Designing a minibinder against a YCII-related protein

The surface this binder covers is an open stretch of β-sheet with its bordering loops. It offers a strand edge for backbone pairing, a patch of aliphatic and aromatic side chains, and positive charges at the rim. It belongs to a YCII-related domain-containing protein from Alphaproteobacteria.

Target sequence: MPKFVTIGYGDREGYERIAPALRDVAHAHDEKLRRDGALMGIAGPPVQLRNPEAARLEATDGAFMSSALPVAGFAVIEAADMAQAIRLVSLTPCAVAHGVVEIWPLKDNS

Starting binder, 64 residues: MDISIQIIPFHDPNDPDEEHRYALVLYQSNEGGEPELYASFMDLNTGEEYDELPEEVAKRLRSI

Predicted structure:
């Protein structure tokens, strides 16, 4: 089964802008994903790292995606294709709370 | 070939005194025109990387 990583960008302002009932729906949705095997985490501040030629270590605060919102969390999920991955995370807190969810298919580690 | 690495630390929210010990590590390669992404997990205390979190750690995250 293909794997996808999702990166959620969001903040307290966006979360507080949605109705409490929608917050509850989003949390229940994430709980179901976790029960179904998704590995989910609450993220701290990310760092980008490069070391071209193993000769110049460069570390930059921030995520790959340029966003005005901080990284809030991530999930690693299994889905048959991108369309299913999108459906699986369409109700996650960052998606519904005026944030953004970045979804990447993962390549094999071989 | 350029590979960009994003390190996203995370912690167990049920143990607020615990330091962050793991990170999701994302490797983005742009060789060949299409970006590709690989993922691993890193123990931030030792620098060791894993394809999957140790089962002990995964159990703690699921028990939240």
């Amino acid at each position: 089964m293909p794997k996808f990583v999702t990166i959620g960008y969001g903040d307290r302002e966006g979360y507080e802008r949605i109705a409490p009932a929608l917050r509850d729906v989003a949390h229940a949705h994430d709980e179901k994903l976790r029960r179904d095997g998704a590995l989910m985490g609450i993220a701290g501040p990310p760092v980008q790292l490069r070391n071209p030629e193993a000769a110049r270590l460069e570390a930059t605060d921030g995520a790959f995606m340029s966003s005005a919102l901080p990284v809030a969390g991530f999930a690693v999920i299994e889905a048959a294709d991108m369309a299913q991955a999108i459906r699986l995370v369409s109700l996650t807190p960052c998606a519904v709370a005026h944030g953004v969810v970045e979804i990447w298919p993962l390549k094999d580690n071989s | 070939m350029d590979i960009s690495i994003q390190i996203i630390p995370f912690h167990d929210p049920n143990d607020p005194d615990e330091e962050h010990r793991y990170a999701l590590v994302l490797y983005q390669s742009n060789e060949g025109g299409e970006p590709e992404l690989y993922a691993s997990f890193m123990d931030l205390n030792t620098g060791e990387e894993y394809d999957e979190l140790p089962e002990e750690v995964a159990k703690r995250l699921r028990s939240i």

The binder's first strand pairs with target Gly44, Val47 and Leu49, while its second and third strands lie across the hydrophobic patch. Every structure and outcome here is computed, so even a believable effect on binding remains an unmeasured prediction. All substitutions are in the binder, and each design is compared with the parent sequence, meaning the best one so far.

1. Q: Binder strand residues Ser4, Gln6, Gln28 and Leu37 all touch target Phe64. Gln6 also hydrogen-bonds to its backbone, and the latter two reach target Trp104. What comes of Ser4 to Thr, Gln6 to Val, Gln28 to Lys and Leu37 to Ile? A: The design is superior by the score and becomes the parent sequence. Thr4 adds target Gln48 and Arg50, Val6 loses the hydrogen bond but gains Gln48, Lys28 keeps the old contacts, and Ile37 adds target Leu106. Thr, Val and Ile are β-branched and favor strands, which may help, though no substitution is tested alone.

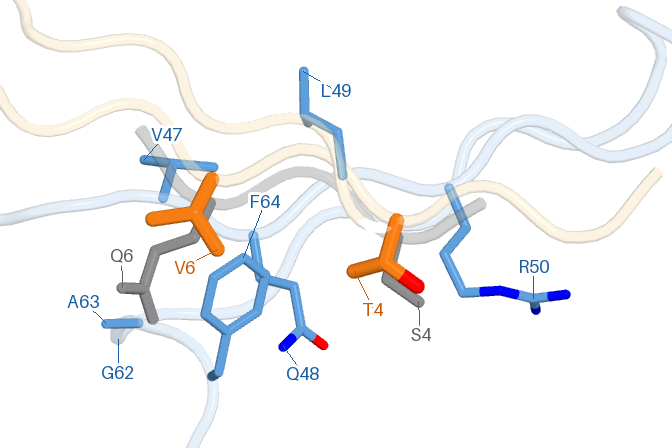
Gln6 to Val and Ser4 to Thr near target Gln48, Arg50 and Phe64, with old side chains gray, new ones orange and target residues blue. Here and below, any dashes link polar atoms that lie close in one sampled model; the description keeps to bonds found in a majority of the models.

2. Q: Binder Asp2, in a loop, forms a salt bridge with target Arg50. On the third strand, Ala39 touches target Leu106 and Phe41 touches target Leu39. How do Asp2 to Glu, Ala39 to His and Phe41 to Trp fare? A: By the score, this design is far inferior. The binder has no reliable placement, so there are no contacts to explain why.

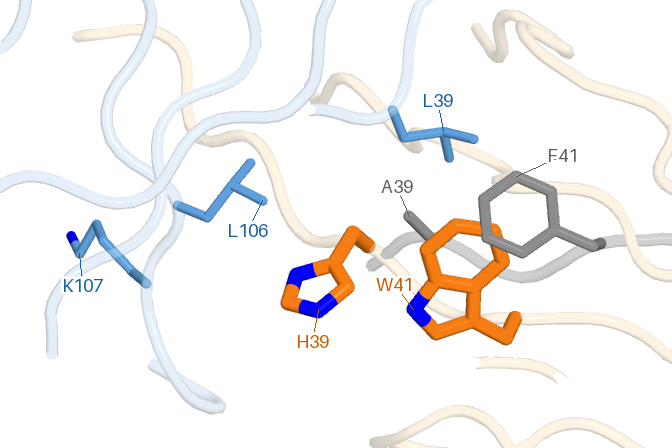
Ala39 to His and Phe41 to Trp beside target Leu39, Leu106 and Lys107.

3. Q: What if Asp2 to Glu, at that salt bridge, is paired with Ala58 to Gln, where the binder's helix grazes target Leu39? A: The result is about level with the parent sequence, which stays. Glu2 keeps the bridge and Gln58 still only brushes Leu39. Either acid seems able to serve the arginine.

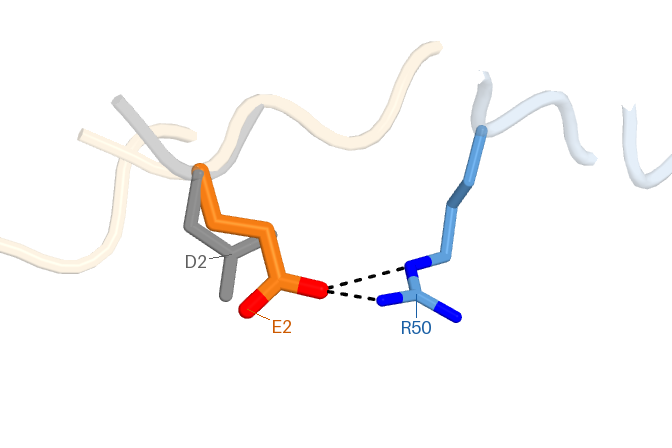
Asp2 to Glu beside target Arg50.

4. Q: Ala39 rests on target Leu106, while loop residue Glu18 and fourth-strand Gly47 make no lasting target contact. What follows from Glu18 to Pro, Ala39 to His and Gly47 to Asp? A: This combination is superior by the score, and all three carry forward. His39 keeps Leu106, and its backbone hydrogen-bonds to target Asn109. Pro18 and Asp47 stay off the interface, although proline might stiffen its loop. The credit cannot be divided.

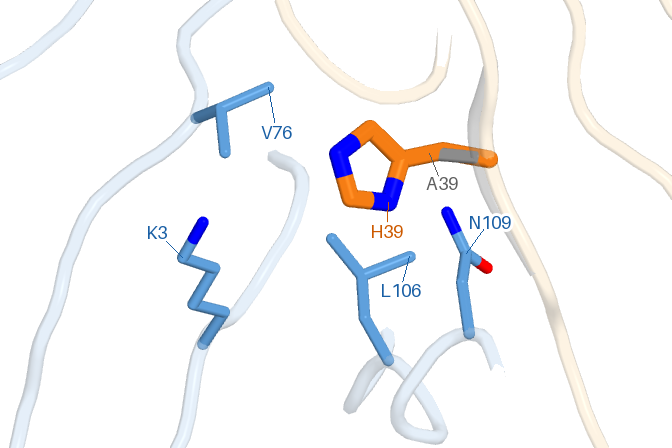
Ala39 to His near target Leu106 and Asn109.

5. Q: Lys28 lies against target Phe64 and Trp104, loop residue Leu53 and helix residue Leu61 against target Leu39, and Arg62 against target Gly37. What about Lys28 to Asp, Leu53 to Phe, Leu61 to Ile and Arg62 to Glu? A: The score puts the design far below the parent sequence, and its position on the target is uncertain. One possible cause is that short, charged Asp cannot cover aromatic rings as lysine's long chain does.

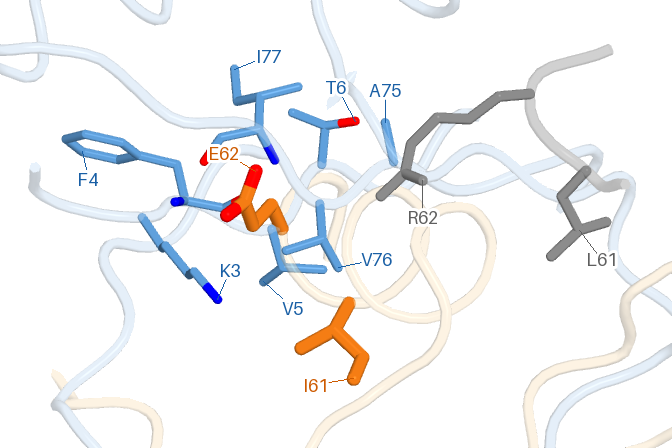
Leu61 to Ile and Arg62 to Glu, overlaid on the parent's pose, with target Lys3, Val5 and Val76.

6. Q: With Asp2 bridging to target Arg50 and Phe41 resting on target Leu39, what do Asp2 to Gln and Phe41 to Tyr do? A: They give a design that is inferior by the score. Neutral Gln2 scarcely reaches Arg50, Tyr41 gains no new partner, and binder Val6 and Ile8 lose some packing. The missing salt bridge is a plausible cause, but the added hydroxyl could also suit this nonpolar patch poorly.

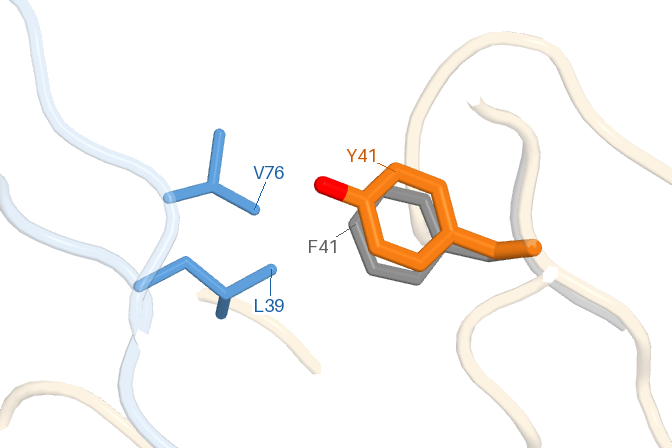
Phe41 to Tyr beside target Leu39 and Val76.

7. Q: Phe41 packs against target Leu39, which Ala58 only skims. How does Phe41 to Trp with Ala58 to Gln compare? A: The pair is superior by the score and joins the parent sequence. Trp41 spans target Leu39, Phe74 and Val76, and Gln58 now packs against Leu39. Binder Leu24 gains target Val76, while Leu53 leaves the interface. The larger ring probably fills the patch better, though Gln58 may contribute. His39 and Trp41 now coexist, so that pairing alone does not explain design 2.

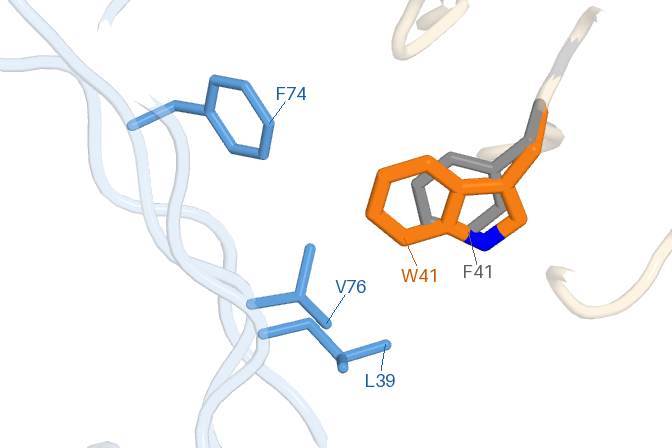
Phe41 to Trp beside target Leu39, Phe74 and Val76.

8. Q: Pro9 contacts target Gly44 and Pro45. On the second strand, Leu24 covers target Phe74 and Val76, and Leu26 covers Val5 and Phe64. Leu61 now grazes target Arg34 and Met40. What happens with Pro9 to Asn, Leu24 to Val, Leu26 to Met and Leu61 to Val? A: A far inferior score results, with no dependable binding pose. Losing proline's rigidity and reshaping two central leucines may both disturb the fit.

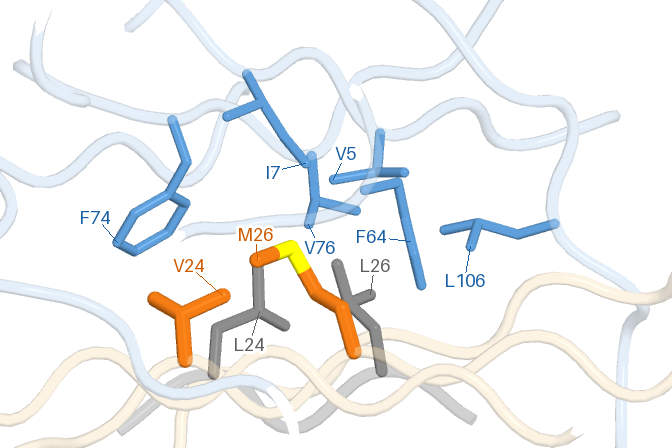
Leu26 to Met and Leu24 to Val, overlaid on the parent's pose, near target Val5, Phe64 and Phe74.

9. Q: Asp2 pairs with target Arg50, Pro9 meets Gly44 and Pro45, Leu24 covers Phe74 and Val76, and third-strand Glu36 touches target Lys107. Where do Asp2 to Val, Pro9 to Ala, Leu24 to Phe and Glu36 to Lys lead? A: The design is far inferior by the score and cannot be placed with confidence. Two acids facing positive target residues are gone, one replaced by a like charge, which may be part of the cost.

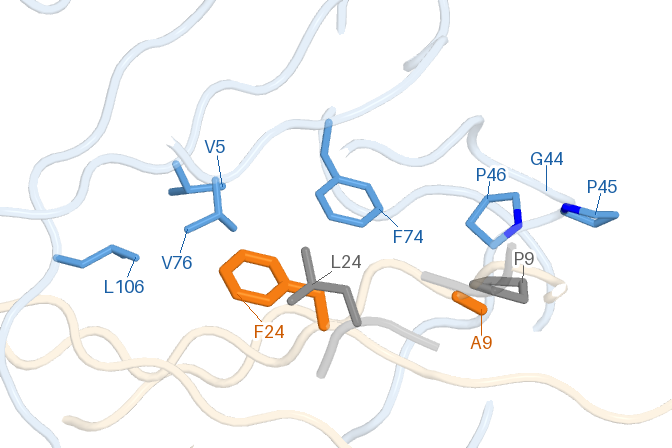
Pro9 to Ala and Leu24 to Phe near target Gly44, Pro45, Phe74 and Val76.

10. Q: Leu24 sits on target Phe74 and Val76, loop residue Pro35 on target Trp104, and Leu61 at the rim by target Arg34. What is the effect of Leu24 to Tyr, Pro35 to Arg and Leu61 to Phe? A: By the score it is far inferior, and the predicted complex is unreliable. All three side chains grow, so crowding is possible, as is the loss of proline's ring packing against tryptophan.

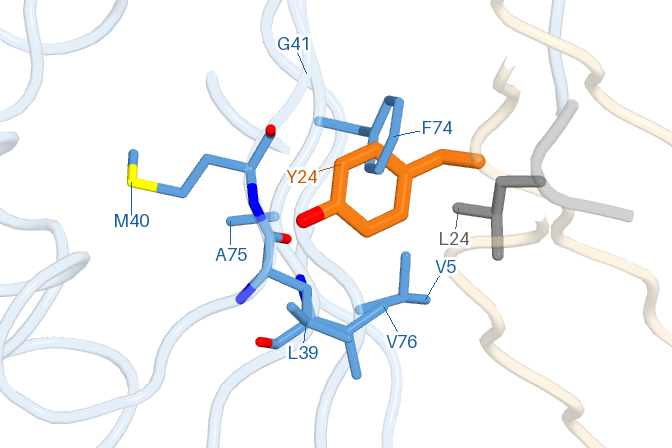
Leu24 to Tyr, overlaid on the parent's pose, near target Leu39, Phe74 and Val76.

11. Q: In the first strand, Ile8 touches target Ile7, Ala43 and Pro46, and Phe10 touches target Phe74. Leu61 skims target Arg34 and Met40. What of Ile8 to Val, Phe10 to Leu and Leu61 to Val? A: These conservative substitutions prove far inferior by the score, leaving no trustworthy pose. Each side chain shrinks, which could open gaps at the interface or within the binder.

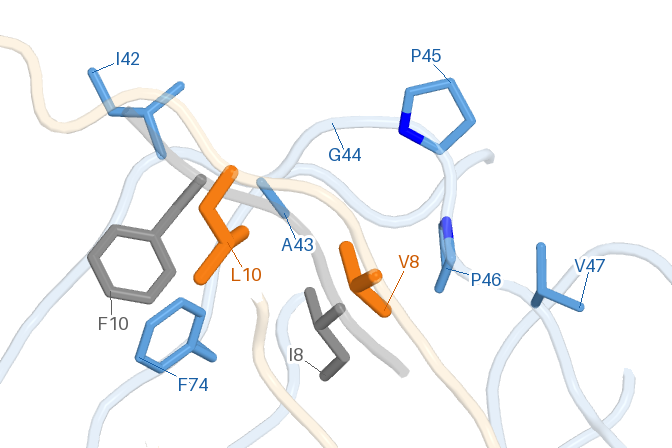
Ile8 to Val and Phe10 to Leu, overlaid on the parent's pose, near target Ala43, Pro46 and Phe74.

12. Q: Ile3 brushes target Leu49 and Arg50, Ile5 pairs with the backbone of Leu49, and Leu61 lightly meets target Met40. How do Ile3 to Glu, Ile5 to Tyr and Leu61 to Gln turn out? A: The design is far inferior by the score, and its docking is unresolved. Backbone bonds need no particular side chain, but these aliphatic residues may support the fold that presents the strand.

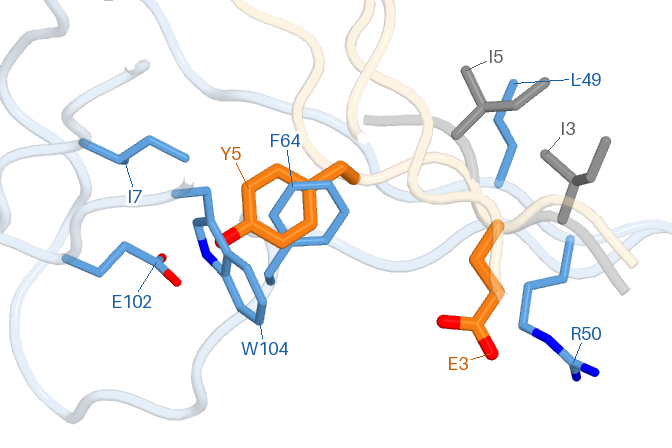
Ile5 to Tyr and Ile3 to Glu, overlaid on the parent's pose, near target Leu49 and Arg50.

13. Q: Val6 contacts target Gln48, Ala63 and Phe64, Ile37 and His39 share target Leu106, and Gln58 meets target Leu39. What happens on restoring their starting residues, with Val6 to Gln, Ile37 to Leu, His39 to Ala and Gln58 to Ala? A: The score is far inferior, although a pose survives. Gln6 regains its hydrogen bond to target Phe64 but loses Gln48, Leu37 loses Leu106, Ala39 keeps it, and Ala58 hardly reaches Leu39. Across this group, packing appears to be worth more than the recovered bond.

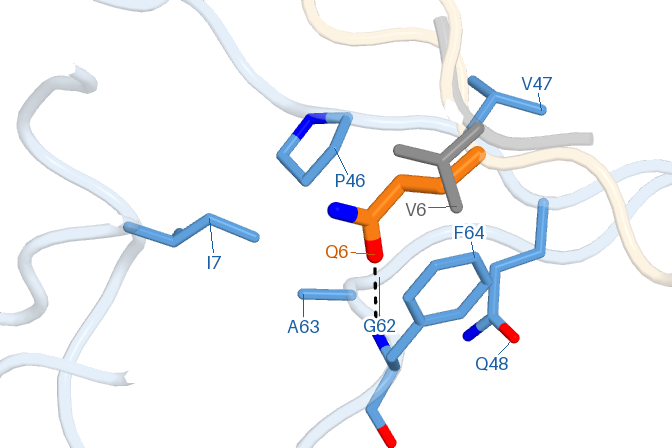
Val6 to Gln near target Pro46, Gln48, Ala63 and Phe64.

14. Q: Pro9 lies by target Gly44 and Pro45, Leu24 on Phe74 and Val76, and helix residue Arg62 by Gly37. What results from Pro9 to Ala, Leu24 to Glu and Arg62 to Gln? A: The binder is far inferior by the score and finds no convincing position. Glu24 would put a charge against nonpolar side chains, a likely penalty.

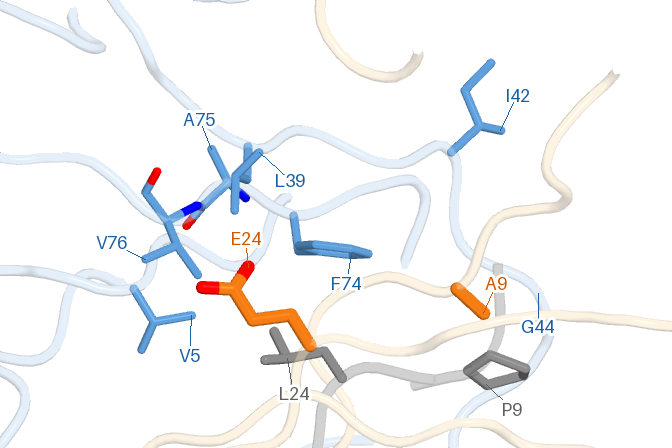
Pro9 to Ala and Leu24 to Glu, overlaid on the parent's pose, near target Gly44, Phe74 and Val76.

15. Q: Asp2 engages target Arg50, Phe10 meets Phe74, third-strand Tyr38 lies along Lys107 and Asn109, and Gln58 touches target Leu39. How do Asp2 to Gly, Phe10 to Ala, Tyr38 to Ile and Gln58 to Met compare? A: Together they are far inferior by the score, with the pose left in doubt. Removing a salt bridge and two aromatic rings probably strips away too much of the interface.

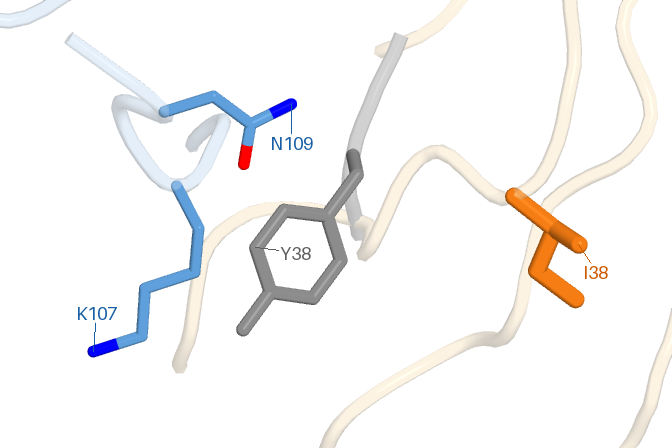
Tyr38 to Ile, overlaid on the parent's pose, beside target Lys107 and Asn109.

16. Q: Leu24 and Leu26 together cover target Val5, Phe64, Phe74 and Val76. What do Leu24 to Glu and Leu26 to Val bring? A: They bring a far inferior score and no credible placement. With only these positions changed, at least one leucine evidently matters, presumably for its nonpolar character and its fit.

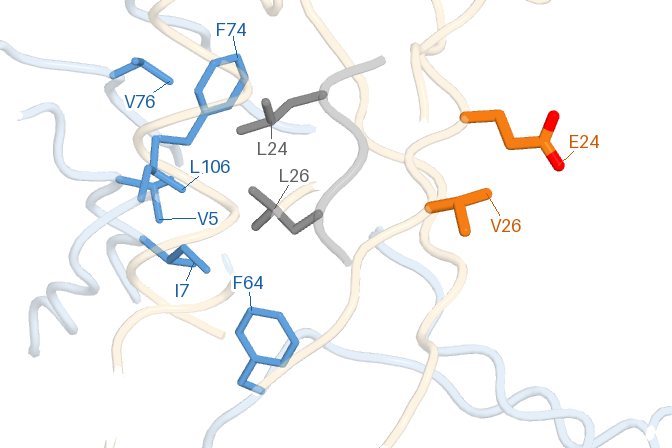
Leu24 to Glu and Leu26 to Val, overlaid on the parent's pose, near target Val5, Phe64, Phe74 and Val76.

17. Q: Thr4 touches target Gln48 and Arg50, Leu26 covers Val5 and Phe64, Tyr38 flanks Lys107, and Arg62 meets Gly37. What about Thr4 to Leu, Leu26 to Glu, Tyr38 to Glu and Arg62 to Gln? A: This design is far inferior by the score, and no pose can be trusted. Burying Glu26 may cost more than any attraction between Glu38 and target Lys107 could repay.

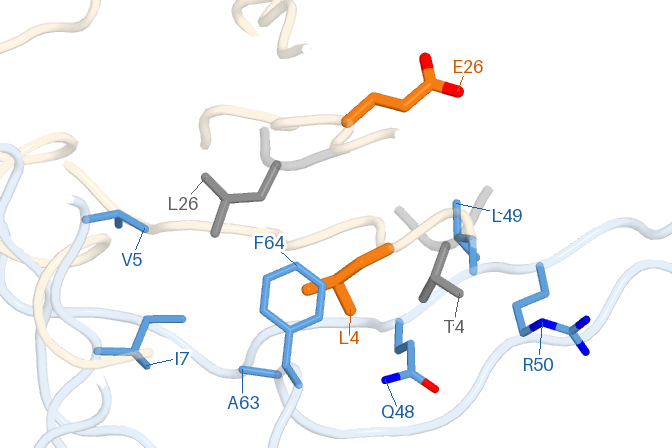
Leu26 to Glu and Thr4 to Leu, overlaid on the parent's pose, near target Val5, Gln48 and Phe64.

18. Q: Val6 packs against target Gln48, Ala63 and Phe64, Phe10 against Phe74, and both Glu36 and Tyr38 against Lys107. What follows from Val6 to Pro, Phe10 to His, Glu36 to Asp and Tyr38 to Glu? A: The outcome is far inferior by the score, without a well-defined complex. Proline lacks a backbone NH and could distort the pairing strand, though the other substitutions may share the blame.

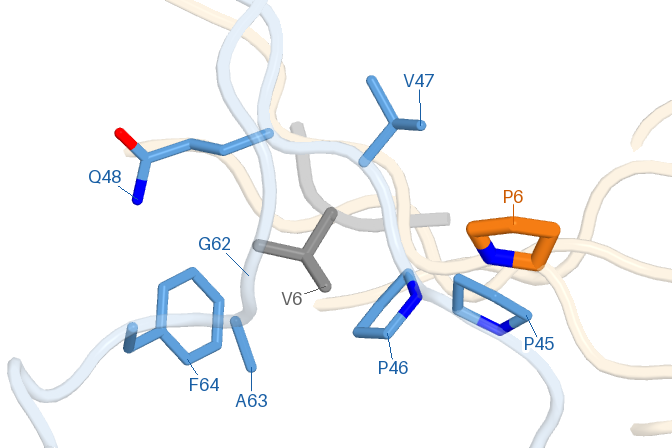
Val6 to Pro, overlaid on the parent's pose, near target Val47, Gln48 and Phe64.

The best overall is design 7, which is far superior to the start by the score and has a confidently predicted interface. It carries Thr4, Val6, Pro18, Lys28, Ile37, His39, Trp41, Asp47 and Gln58.

Final sequence: MDITIVIIPFHDPNDPDPEHRYALVLYKSNEGGEPEIYHSWMDLNTDEEYDELPEEVQKRLRSI

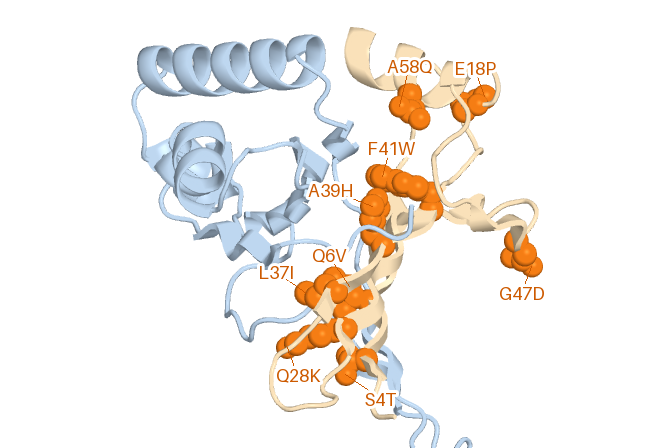
The final complex, with the target pale blue, the binder pale orange and side chains that differ from the start as orange spheres.

The predictions favor a binder whose first strand pairs through Ile5, Ile7 and Pro9 with target Leu49, Val47 and Gly44, with β-branched side chains at binder positions 4, 6 and 8. Over the target's hydrophobic patch they favor Phe10, leucines at 24 and 26, Ile37 and a large aromatic at 41. At the rim they favor an acid at 2 facing target Arg50, Lys28 and Pro35 against target Trp104, Glu36 and Tyr38 along target Lys107, His39 by target Leu106, and Gln58 reaching target Leu39.

They disfavor charges in the hydrophobic patch, smaller side chains at the central contacts, loss of the acid at 2, and proline midway along the pairing strand. Because the substitutions always come in groups, these preferences are firmer as a pattern than at any single position.